How can an antibody cover a surface on which oily side chains, exposed backbone and charges of both signs lie side by side? Burying the oily parts is favorable, but each polar group taken out of water needs a new partner. This is the problem posed by a largely helical site on the FAD assembly factor SdhE.

Target sequence: MNDDSSAAAAQRKRLYWHSRRGMWELDLLLIPFLEARYDDLEASDQAAFRALLEEEDQDLFAWMMRREWPEDPERRRIVQMIVEHAESTDNDSRRAL

Starting antibody Fv: VH: EVQLVQSGAEVKKPGESLKISCKGSGYEFDWHTIGWVRQMPGKGLEWMGIILIAYSVTRYSPSFQGQVTISADKSITTAYLQWSSLKASDTAMYYCARGMEEYPPGTIGLWGQGTLVTVSS VL: DIVMTQTPLSSPVTLGQPASISCRSSQSLLDSYGKDYLSWLQQRPGQPPRLLIYEASKRLSGVPDRFSGSGAGTDFTLKISRVEAEDVGVYYCMQGLSSVATFGGGTKVEIK

The two are predicted to dock like this:
């Protein structure tokens, strides 16, 4: 049956929609992470990512740009994963140049 | 004063490489994106791509993917647009642009003065 | 890609008369918070583009009130209530919903 895959596809569409914040700095970090990593995260990290999307853009911006860290350890963990994903892409781009 | 200042006009031949620059000043350069826009002579504006400076994360419009390279050097607050082998069809005005602080995301209100690139035999 | 279609391509206008420019997007520009990521830009001859309107209808500080934006979702309009000589140029709509932004084809406003 395809019911589980249909539910996952619908959830993924909603997550994509909420990951797109309209602040391009955040979109360029959140969307690539969602596309590349989310499905392989453990359930607790997936829940942390969903909870992160409820935060205000200014807090997300400060965290993603390493100006502040979240006080909540679950938030800190997921923010770090997103930043590390972006940093690995940066290293690959730098080498190609 | 917040501004984007681009490198000067270029006259090149087909097959040559080129790297043009866009220097940001008066703001926290690393915390923003820089987009590049092409305007062919007598034509409209075309979005080429964007870079998130802090992480050098790039995203290109499909027609420009693989045609140009967008990069940045944070140490001198400068973004770049680069061709490995120019074509005559690359003759255009090139603008860099950035979103405005305290305005909603996607609000592109800060523009460089433009760099005219002419590619001819 | 989100396709932006502008009409008309050219709008010759008598000084002091209104001008109206239409922009249609291939998909809704409305986010989950009810904001439309549609901007209007002006490019005077020989100059870089200049932002006039953001969020479909909000004028940037310093933009004269004869410029107004309206519409939502997929259909947007820029109006100039009384065209002045300084309004000559090309006007572009732009979607900023995606970091792969797109522009409309432009509308040339000129004095006839």
């Amino acid at each position: 049956m395809n019911d589980d895959s249909s539910a996952a596809a619908a959830q993924r569409k909603r997550l994509y929609w909420h990951s797109r914040r309209g602040m391009w700095e955040l979109d360029l970090l959140l969307i690539p992470f969602l596309e590349a990593r989310y499905d392989d995260l453990e359930a607790s990290d997936q829940a942390a990512f969903r909870a992160l999307l409820e935060e205000e853009d200014q807090d997300l911006f400060a965290w993603m740009m390493r100006r502040e860290w979240p006080e909540d350890p679950e938030r800190r963990r997921i923010v770090q994963m997103i930043v590390e994903h972006a940093e690995s892409t940066d290293n690959d781009s730098r080498r190609a140049l | 004063e917040v501004q984007l200042v681009q490198s000067g006009a270029e006259v090149k031949k087909p097959g040559e490489s080129l790297k043009i620059s866009c220097k940001g000043s008066g703001y926290e350069f690393d915390w923003h994106t820089i987009g590049w826009v092409r305007q062919m002579p007598g034509k409209g504006l075309e979005w080429m791509g964007i870079i998130l400076i802090a992480y050098s994360v790039t995203r290109y419009s499909p027609s420009f993917q693989g045609q140009v390279t967008i990069s940045a050097d944070k140490s001198i607050t400068t973004a770049y647009l680069q061709w490995s082998s120019l074509k005559a069809s690359d003759t255009a005005m090139y603008y860099c642009a950035r979103g405005m602080e305290e305005y909603p995301p996607g609000t592109i209100g800060l523009w460089g003065q433009g760099t005219l690139v002419t590619v001819s035999s | 890609d989100i396709v932006m279609t502008q009409t008309p391509l050219s709008s010759p206008v008598t000084l002091g008369q209104p001008a109206s420019i239409s922009c249609r997007s291939s998909q809704s520009l409305l986010d989950s918070y009810g904001k439309d990521y549609l901007s209007w830009l002006q490019q005077r001859p020989g100059q870089p583009p200049r932002l006039l309107i953001y969020e479909a209808s909000k004028r940037l500080s310093g933009v004269p009130d004869r410029f107004s934006g309206s519409g939502a979702g997929t259909d947007f309009t820029l109006k100039i209530s009384r065209v002045e000589a300084e309004d000559v140029g090309v006007y572009y709509c732009m979607q900023g919903l995606s970091s792969v932004a797109t522009f409309g084809g432009g509308t040339k406003v000129e004095i006839k």

Every structure and binding outcome here is computed, not measured. H: and L: mark the antibody's heavy and light chains, unprefixed residues belong to the target, and numbering is sequential along each chain. Each step modifies the working design, initially the starting Fv, and changes carry forward only where stated.

Step 1. Would H:p.Leu52His/L:p.Gly96Trp be predicted to mature affinity?

Result: No, it erodes predicted affinity. H:Leu52 in CDR-H2 lies against Glu25, Leu28, Leu29 and Met65, while the backbone of L:Gly96 in CDR-L3 hydrogen-bonds to Trp24. The variant cannot be placed reliably. Histidine may suit that mostly oily patch poorly, or tryptophan may not fit where glycine sits.

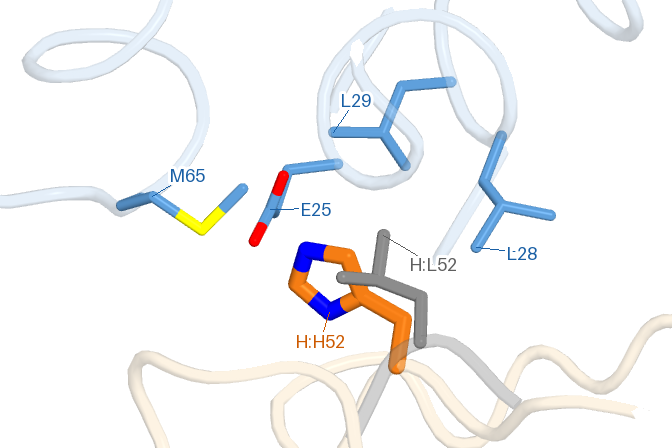
H:p.Leu52His, with the old side chain gray, the new one orange, and target residues Glu25, Leu28, Leu29 and Met65 blue. Only one of the repeated predictions is pictured each time, with dashes for its possible hydrogen bonds; the text goes by what most predictions agree on, which may be fewer bonds.

Step 2. What is the computed verdict on H:p.Thr33Asn/L:p.Gly96Met?

Result: Detrimental. H:Thr33 in CDR-H1 rests against Glu25, and the variant gives no trustworthy structure to compare. Both steps so far enlarge L:Gly96, which suggests little room beside Trp24, although neither isolates that change.

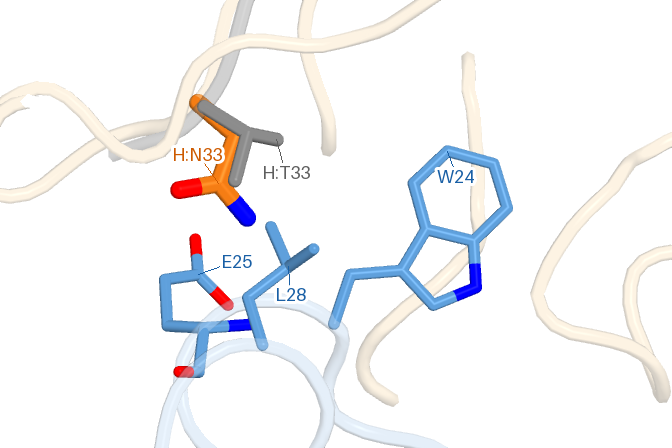
H:p.Thr33Asn, overlaid on the earlier design's pose, with Trp24, Glu25 and Leu28.

Step 3. Does H:p.Trp31Phe/H:p.Arg59Met leave predicted binding unchanged?

Result: Yes, essentially unchanged. In CDR-H1, H:Phe31 keeps the tryptophan's contact with Arg67 and adds Met65. In CDR-H2, H:Met59 keeps the arginine's contact with Leu28 and reaches the target's Leu97, while L:Ser99 loses its packing against Leu28. The exchanges appear tolerated, without net profit.

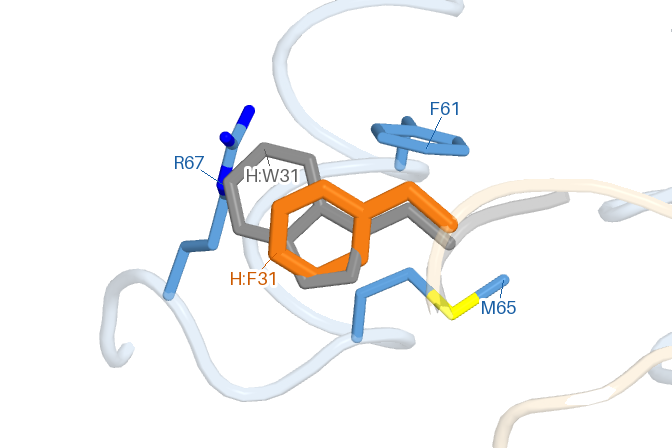
H:p.Trp31Phe with Phe61, Met65 and Arg67.

Step 4. Does H:p.Gly106Phe/L:p.Ser32Met weaken or strengthen the modelled association?

Result: Weakens it. H:Gly106 in CDR-H3 forms a backbone-to-backbone hydrogen bond with Gly22, and L:Ser32 in CDR-L1 only grazes Trp17. A phenyl ring might obstruct the close approach of the backbones, but the variant's placement is too uncertain to tell.

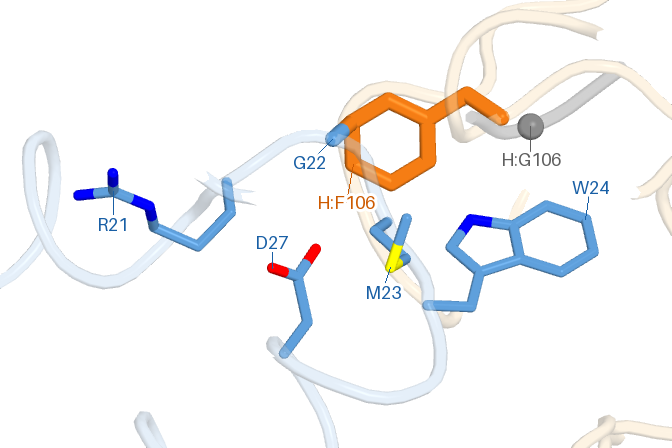
H:p.Gly106Phe with Arg21, Gly22, Met23, Trp24 and Asp27.

Step 5. Is H:p.Gly99Arg/H:p.Gly106Asn predicted to bind worse than the working design?

Result: No, it is far better, and both CDR-H3 changes carry forward. Where H:Gly99 makes no stable contact, H:Arg99 lies against Met23 and Trp24 and forms a salt bridge with Glu25. H:Asn106 keeps the backbone bond to Gly22, nestles against Gly22, Met23 and Trp24, and hydrogen-bonds to Asp27 and the backbone of Met23 and Trp24. An amide both donates and accepts hydrogen bonds, which plausibly suits exposed backbone beside an acid. The antibody also shifts, gaining a bond from H:His32 to Glu25 and losing that from L:Gly96 to Trp24. This step alone cannot divide the credit.

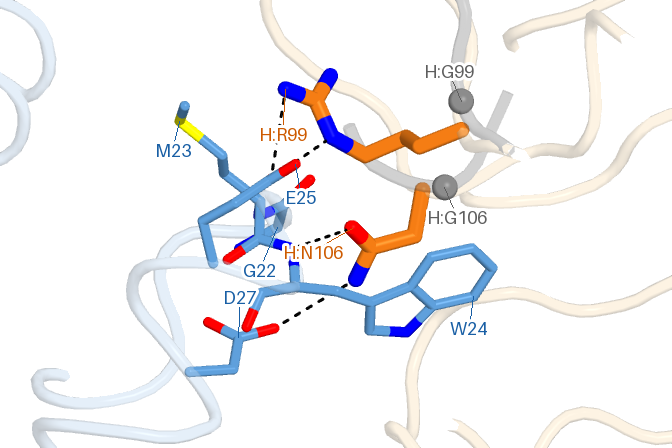
H:p.Gly99Arg/H:p.Gly106Asn with Gly22, Met23, Trp24, Glu25 and Asp27.

Step 6. In what direction, if any, would H:p.Leu52Lys/L:p.Tyr37Leu move predicted binding?

Result: Sharply downward. The changes replace the leucine on the Leu28, Leu29 and Met65 patch and a CDR-L1 tyrosine touching Gly22. No dependable structure emerges. Burying lysine's charge is a likely cost, even with Glu25 nearby.

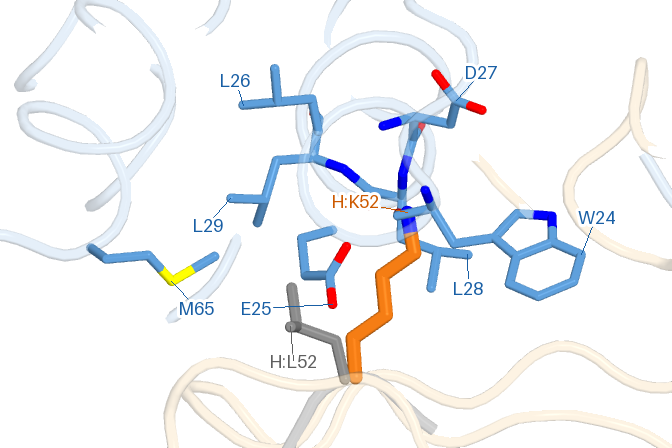
H:p.Leu52Lys, overlaid on the earlier design's pose, with Glu25, Leu28, Leu29 and Met65.

Step 7. Would H:p.Arg99Leu/L:p.Tyr37Asn count as affinity-maturing in the model?

Result: No, predicted affinity stays about flat. H:Leu99 still touches Trp24 but gives up Met23 and the Glu25 salt bridge, and L:Asn37 lets go of Gly22. The antibody shifts, and H:Thr33 gains a hydrogen bond to Glu25, perhaps compensating. Neither the arginine nor the tyrosine seems essential, which points toward H:Asn106 in step 5 and H:Lys52 in step 6.

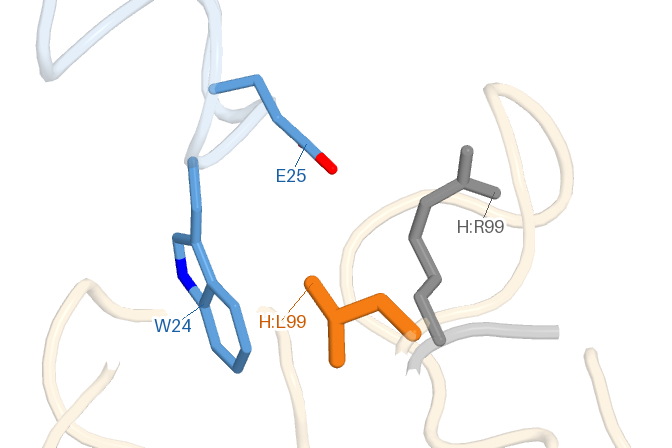
H:p.Arg99Leu, with the old binder overlaid on the new pose, beside Trp24 and Glu25.

Step 8. What is the predicted verdict on H:p.Arg59Leu/H:p.Asn106Ser?

Result: Strongly detrimental. H:Leu59 meets Leu28 and Ala96, where arginine only brushes Leu28. H:Ser106 bonds to Gly22 but lacks asparagine's bonds to Met23, Trp24 and Asp27, and H:Arg99 leaves Trp24. Serine is polar but probably too short to span this network.

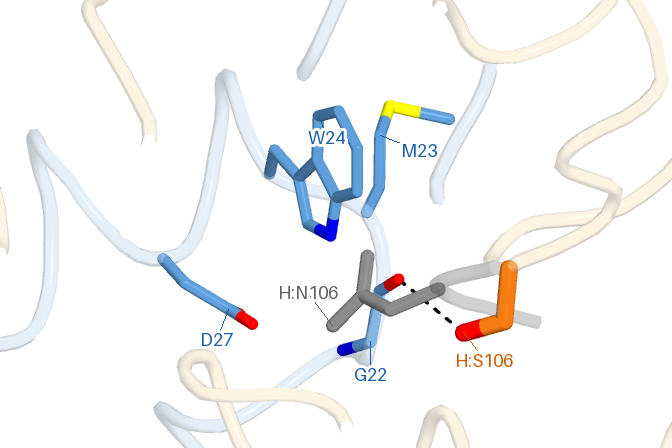
H:p.Asn106Ser with Gly22, Met23, Trp24 and Asp27.

Step 9. Does H:p.Thr107Ser/L:p.Ser99Gly leave computed binding unchanged?

Result: Yes, about unchanged. H:Thr107 skims Trp24, L:Ser99 skims Trp24 and Leu28, and their smaller replacements make no lasting contact. Nearby contacts reshuffle, but these side chains apparently contribute little.

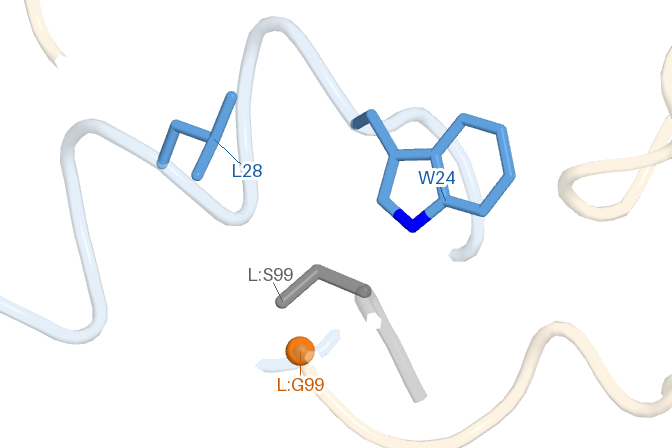
L:p.Ser99Gly with Trp24 and Leu28.

Step 10. Does H:p.Leu52His/H:p.Pro104Arg weaken or strengthen the predicted association?

Result: Weakens it greatly. H:Pro104 in CDR-H3 touches Gly22 in the working design, and the variant has no reliable docking position. The arginine may share the blame, but a polar replacement for H:Leu52 again accompanies a loss, consistent with a patch that prefers hydrocarbon.

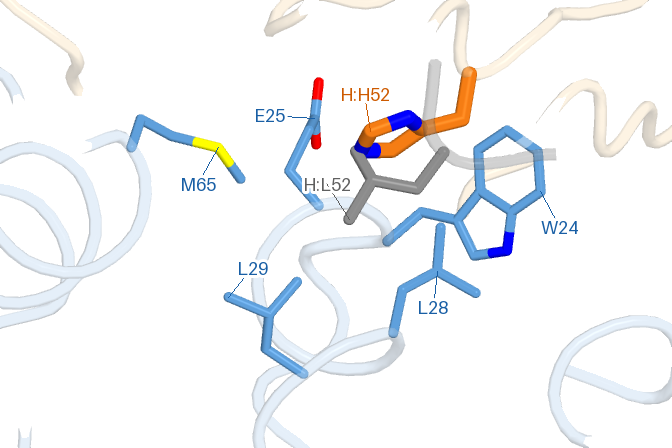
H:p.Leu52His with Trp24, Glu25, Leu28, Leu29 and Met65.

Step 11. Is H:p.Asn106Tyr/L:p.Tyr33Phe expected to bind worse than the working design?

Result: Yes, far worse. H:Tyr106 merely leans on Gly22, with none of asparagine's hydrogen bonds, and H:Thr33 and H:Arg99 lose Trp24. In CDR-L1, L:Phe33 meets Arg21 more fully than tyrosine does, seemingly too small a return.

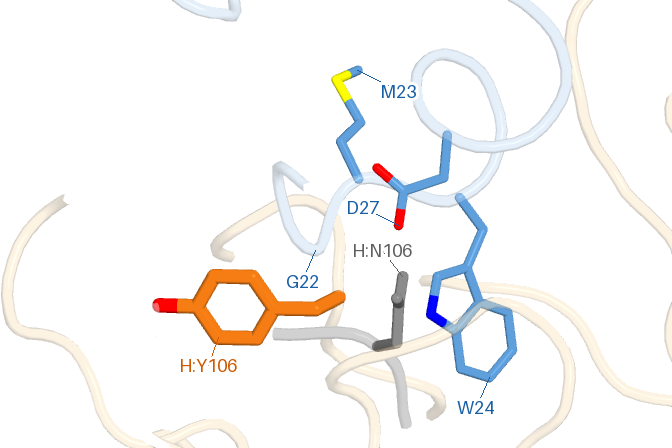
H:p.Asn106Tyr with Gly22, Met23, Trp24 and Asp27.

Step 12. In what direction, if any, would H:p.Ser56Lys/H:p.Asn106Glu move modelled binding?

Result: Steeply downward. In CDR-H2, H:Lys56 only grazes Asp90, as serine does, along with Ser93. H:Glu106 holds none of asparagine's contacts. Its carboxylate cannot donate hydrogen bonds and may be repelled by Asp27.

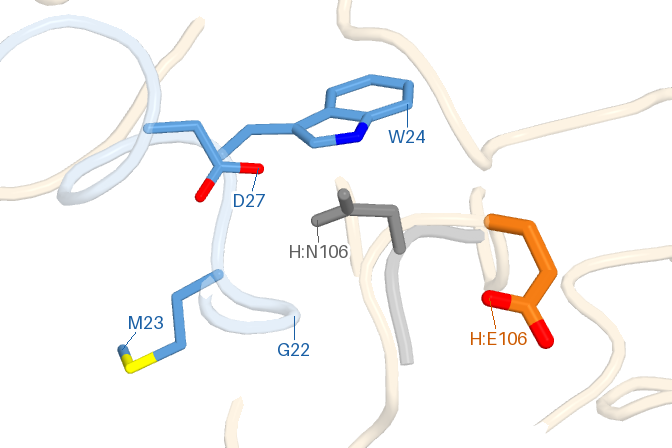
H:p.Asn106Glu with Gly22, Met23, Trp24 and Asp27.

Step 13. Would H:p.Asn106Glu/L:p.Leu97Glu be expected to mature affinity?

Result: No, it severely erodes predicted affinity. In CDR-L3, L:Glu97 keeps leucine's contact with Arg20 and adds a salt bridge. With the antibody shifted, H:Glu106 retains the Gly22 backbone bond and touches Trp24, but loses the other hydrogen bonds and brings its negative charge close to Asp27. The new bridge apparently cannot repay that cost.

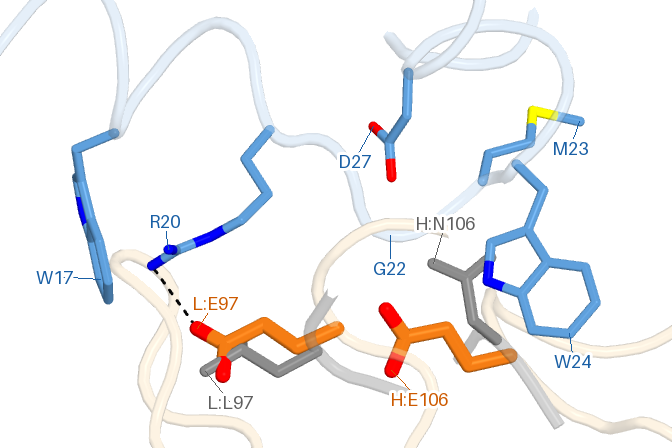
H:p.Asn106Glu/L:p.Leu97Glu with Arg20, Gly22, Trp24 and Asp27.

Step 14. What is the modelled verdict on H:p.Val57Ser/H:p.Asn106Phe?

Result: Strongly detrimental. The variant's contacts cannot be read with confidence. H:Val57 in CDR-H2 only brushes Leu28 and Ala86, so trading the amide of H:Asn106 for a nonpolar ring is the likelier cause.

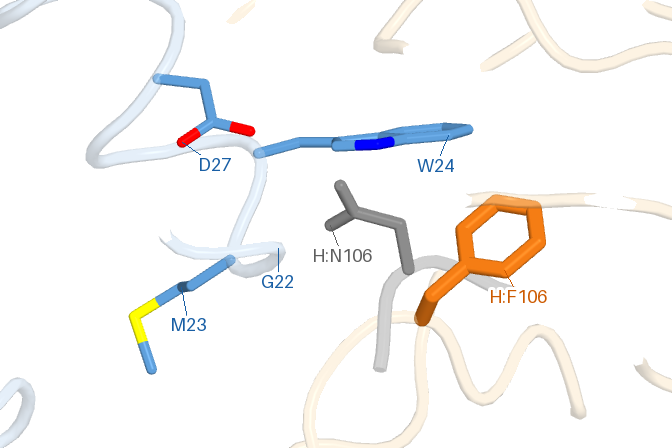
H:p.Asn106Phe with Gly22, Met23, Trp24 and Asp27.

Step 15. Does H:p.Trp31Thr/L:p.Ser32Arg leave predicted binding unchanged?

Result: No, it goes up, and both changes join the working design. H:Trp31 lies against Met65 and Arg67, whereas H:Thr31 fits against Phe61 and Met65 and hydrogen-bonds to Arg67, which also gains a salt bridge with H:Glu28. Threonine's methyl and hydroxyl plausibly suit this mixed surface. L:Arg32 turns a glancing contact with Trp17 into packing and bonds to the backbone of His18, though it approaches the like-charged Arg21. Either change, or both, could supply the gain.

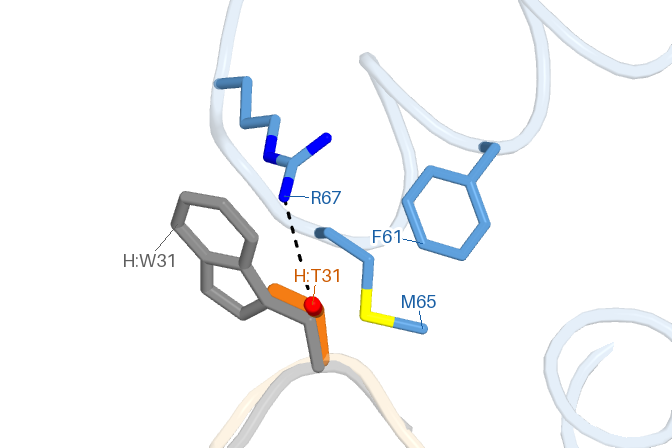
H:p.Trp31Thr with Phe61, Met65 and Arg67.

Step 16. Does H:p.Thr33Ser/H:p.Val57Tyr weaken or strengthen the computed association?

Result: Weakens it. H:Ser33 adds a hydrogen bond to Glu25 but lacks threonine's contact with Trp24, and H:Tyr57 touches Leu28 where valine now sits against Ala86. Those losses may matter, but new contacts also appear around CDR-H2, so the contacts do not fully explain the drop.

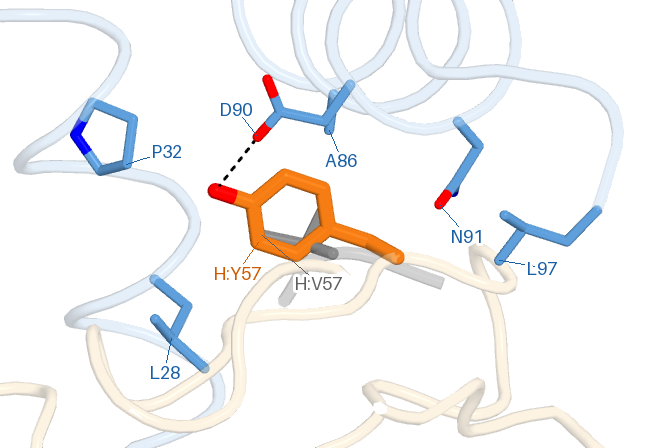
H:p.Val57Tyr with Leu28, Ala86, Asp90 and Asn91.

Step 17. Is H:p.Pro104Phe/H:p.Pro105Ser predicted to bind worse than the working design?

Result: No, they are comparable. Both CDR-H3 prolines only skim Gly22, as do their replacements, with H:Phe104 also brushing Met23. Such light contact probably explains the tolerance.

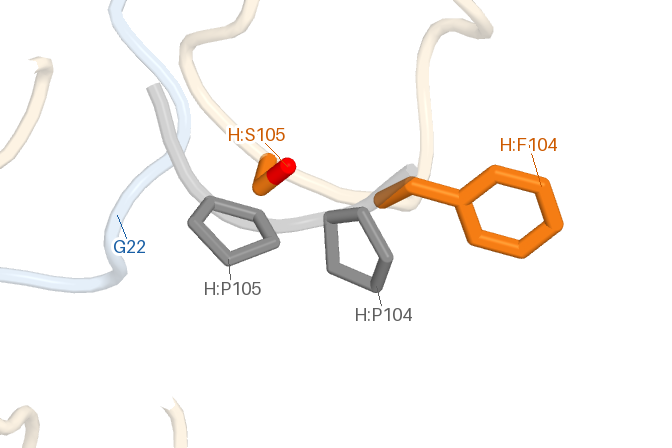
H:p.Pro104Phe/H:p.Pro105Ser with Gly22.

Step 18. In what direction, if any, would H:p.Thr31Tyr/H:p.Val57Phe move predicted binding?

Result: Downward. H:Tyr31 touches Met65 and Arg67 but loses Phe61 and the hydrogen bond to Arg67. H:Phe57 exchanges Ala86 for Leu28 and Asn91. Contacts with Arg66 appear, including the like-charged H:Lys74, while H:Thr33 loses Trp24 and its backbone bond to Glu25. One or both rings may disturb the central fit.

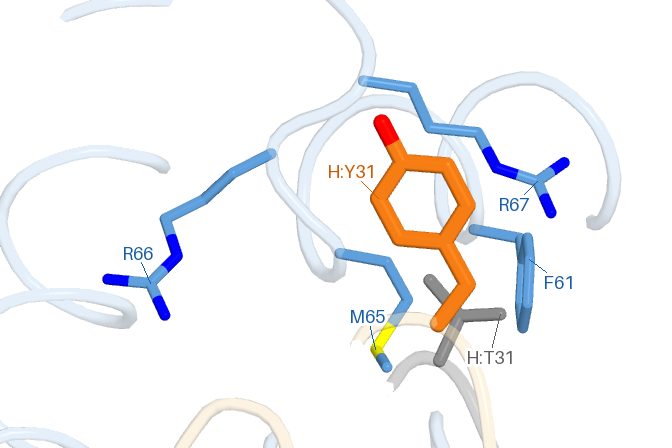
H:p.Thr31Tyr with Phe61, Met65, Arg66 and Arg67.

The best design overall comes from step 15 and carries H:p.Trp31Thr/H:p.Gly99Arg/H:p.Gly106Asn/L:p.Ser32Arg. It is predicted to bind far better than the start, through a confidently modelled interface.

Final sequence: VH: EVQLVQSGAEVKKPGESLKISCKGSGYEFDTHTIGWVRQMPGKGLEWMGIILIAYSVTRYSPSFQGQVTISADKSITTAYLQWSSLKASDTAMYYCARRMEEYPPNTIGLWGQGTLVTVSS VL: DIVMTQTPLSSPVTLGQPASISCRSSQSLLDRYGKDYLSWLQQRPGQPPRLLIYEASKRLSGVPDRFSGSGAGTDFTLKISRVEAEDVGVYYCMQGLSSVATFGGGTKVEIK

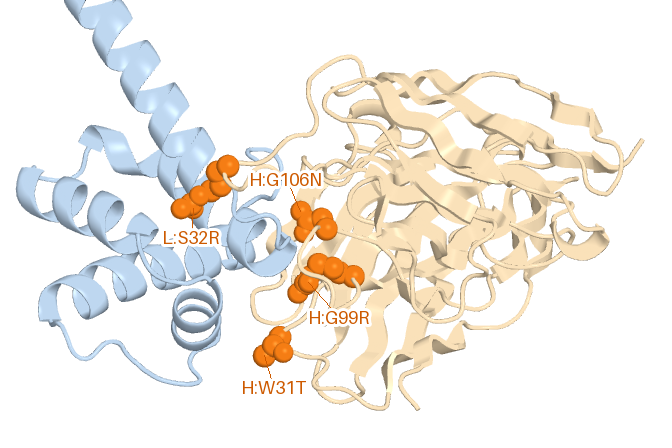
The final complex, with the target pale blue, the binder pale orange and the side chains that differ from the start as orange spheres.

The predictions favor, above all, a compact amide that can pair with Asp27 and the backbone from Gly22 to Trp24. H:Asn106 supplies it, and every variant replacing it with serine, glutamate or an aromatic ring fares far worse. They also favor nonpolar cover alongside: H:Leu52 on Leu28, Leu29 and Met65, with the untested H:Trp47, H:Ile50 and H:Ile108 around Trp24 and the likewise untested H:Tyr55 reaching Val83 and Ala86. Arginine or leucine appears acceptable at H:99, where both touch Trp24.

Further out, the predictions favor H:Thr31 together with L:Arg32, and keeping the compact, branched H:Thr33 and H:Val57, though paired changes leave their separate shares uncertain. With the same caution, they argue against polar or charged residues at H:52, rings at H:57 and bulk at L:96, and against giving up the central hydrogen bonds for an outlying salt bridge.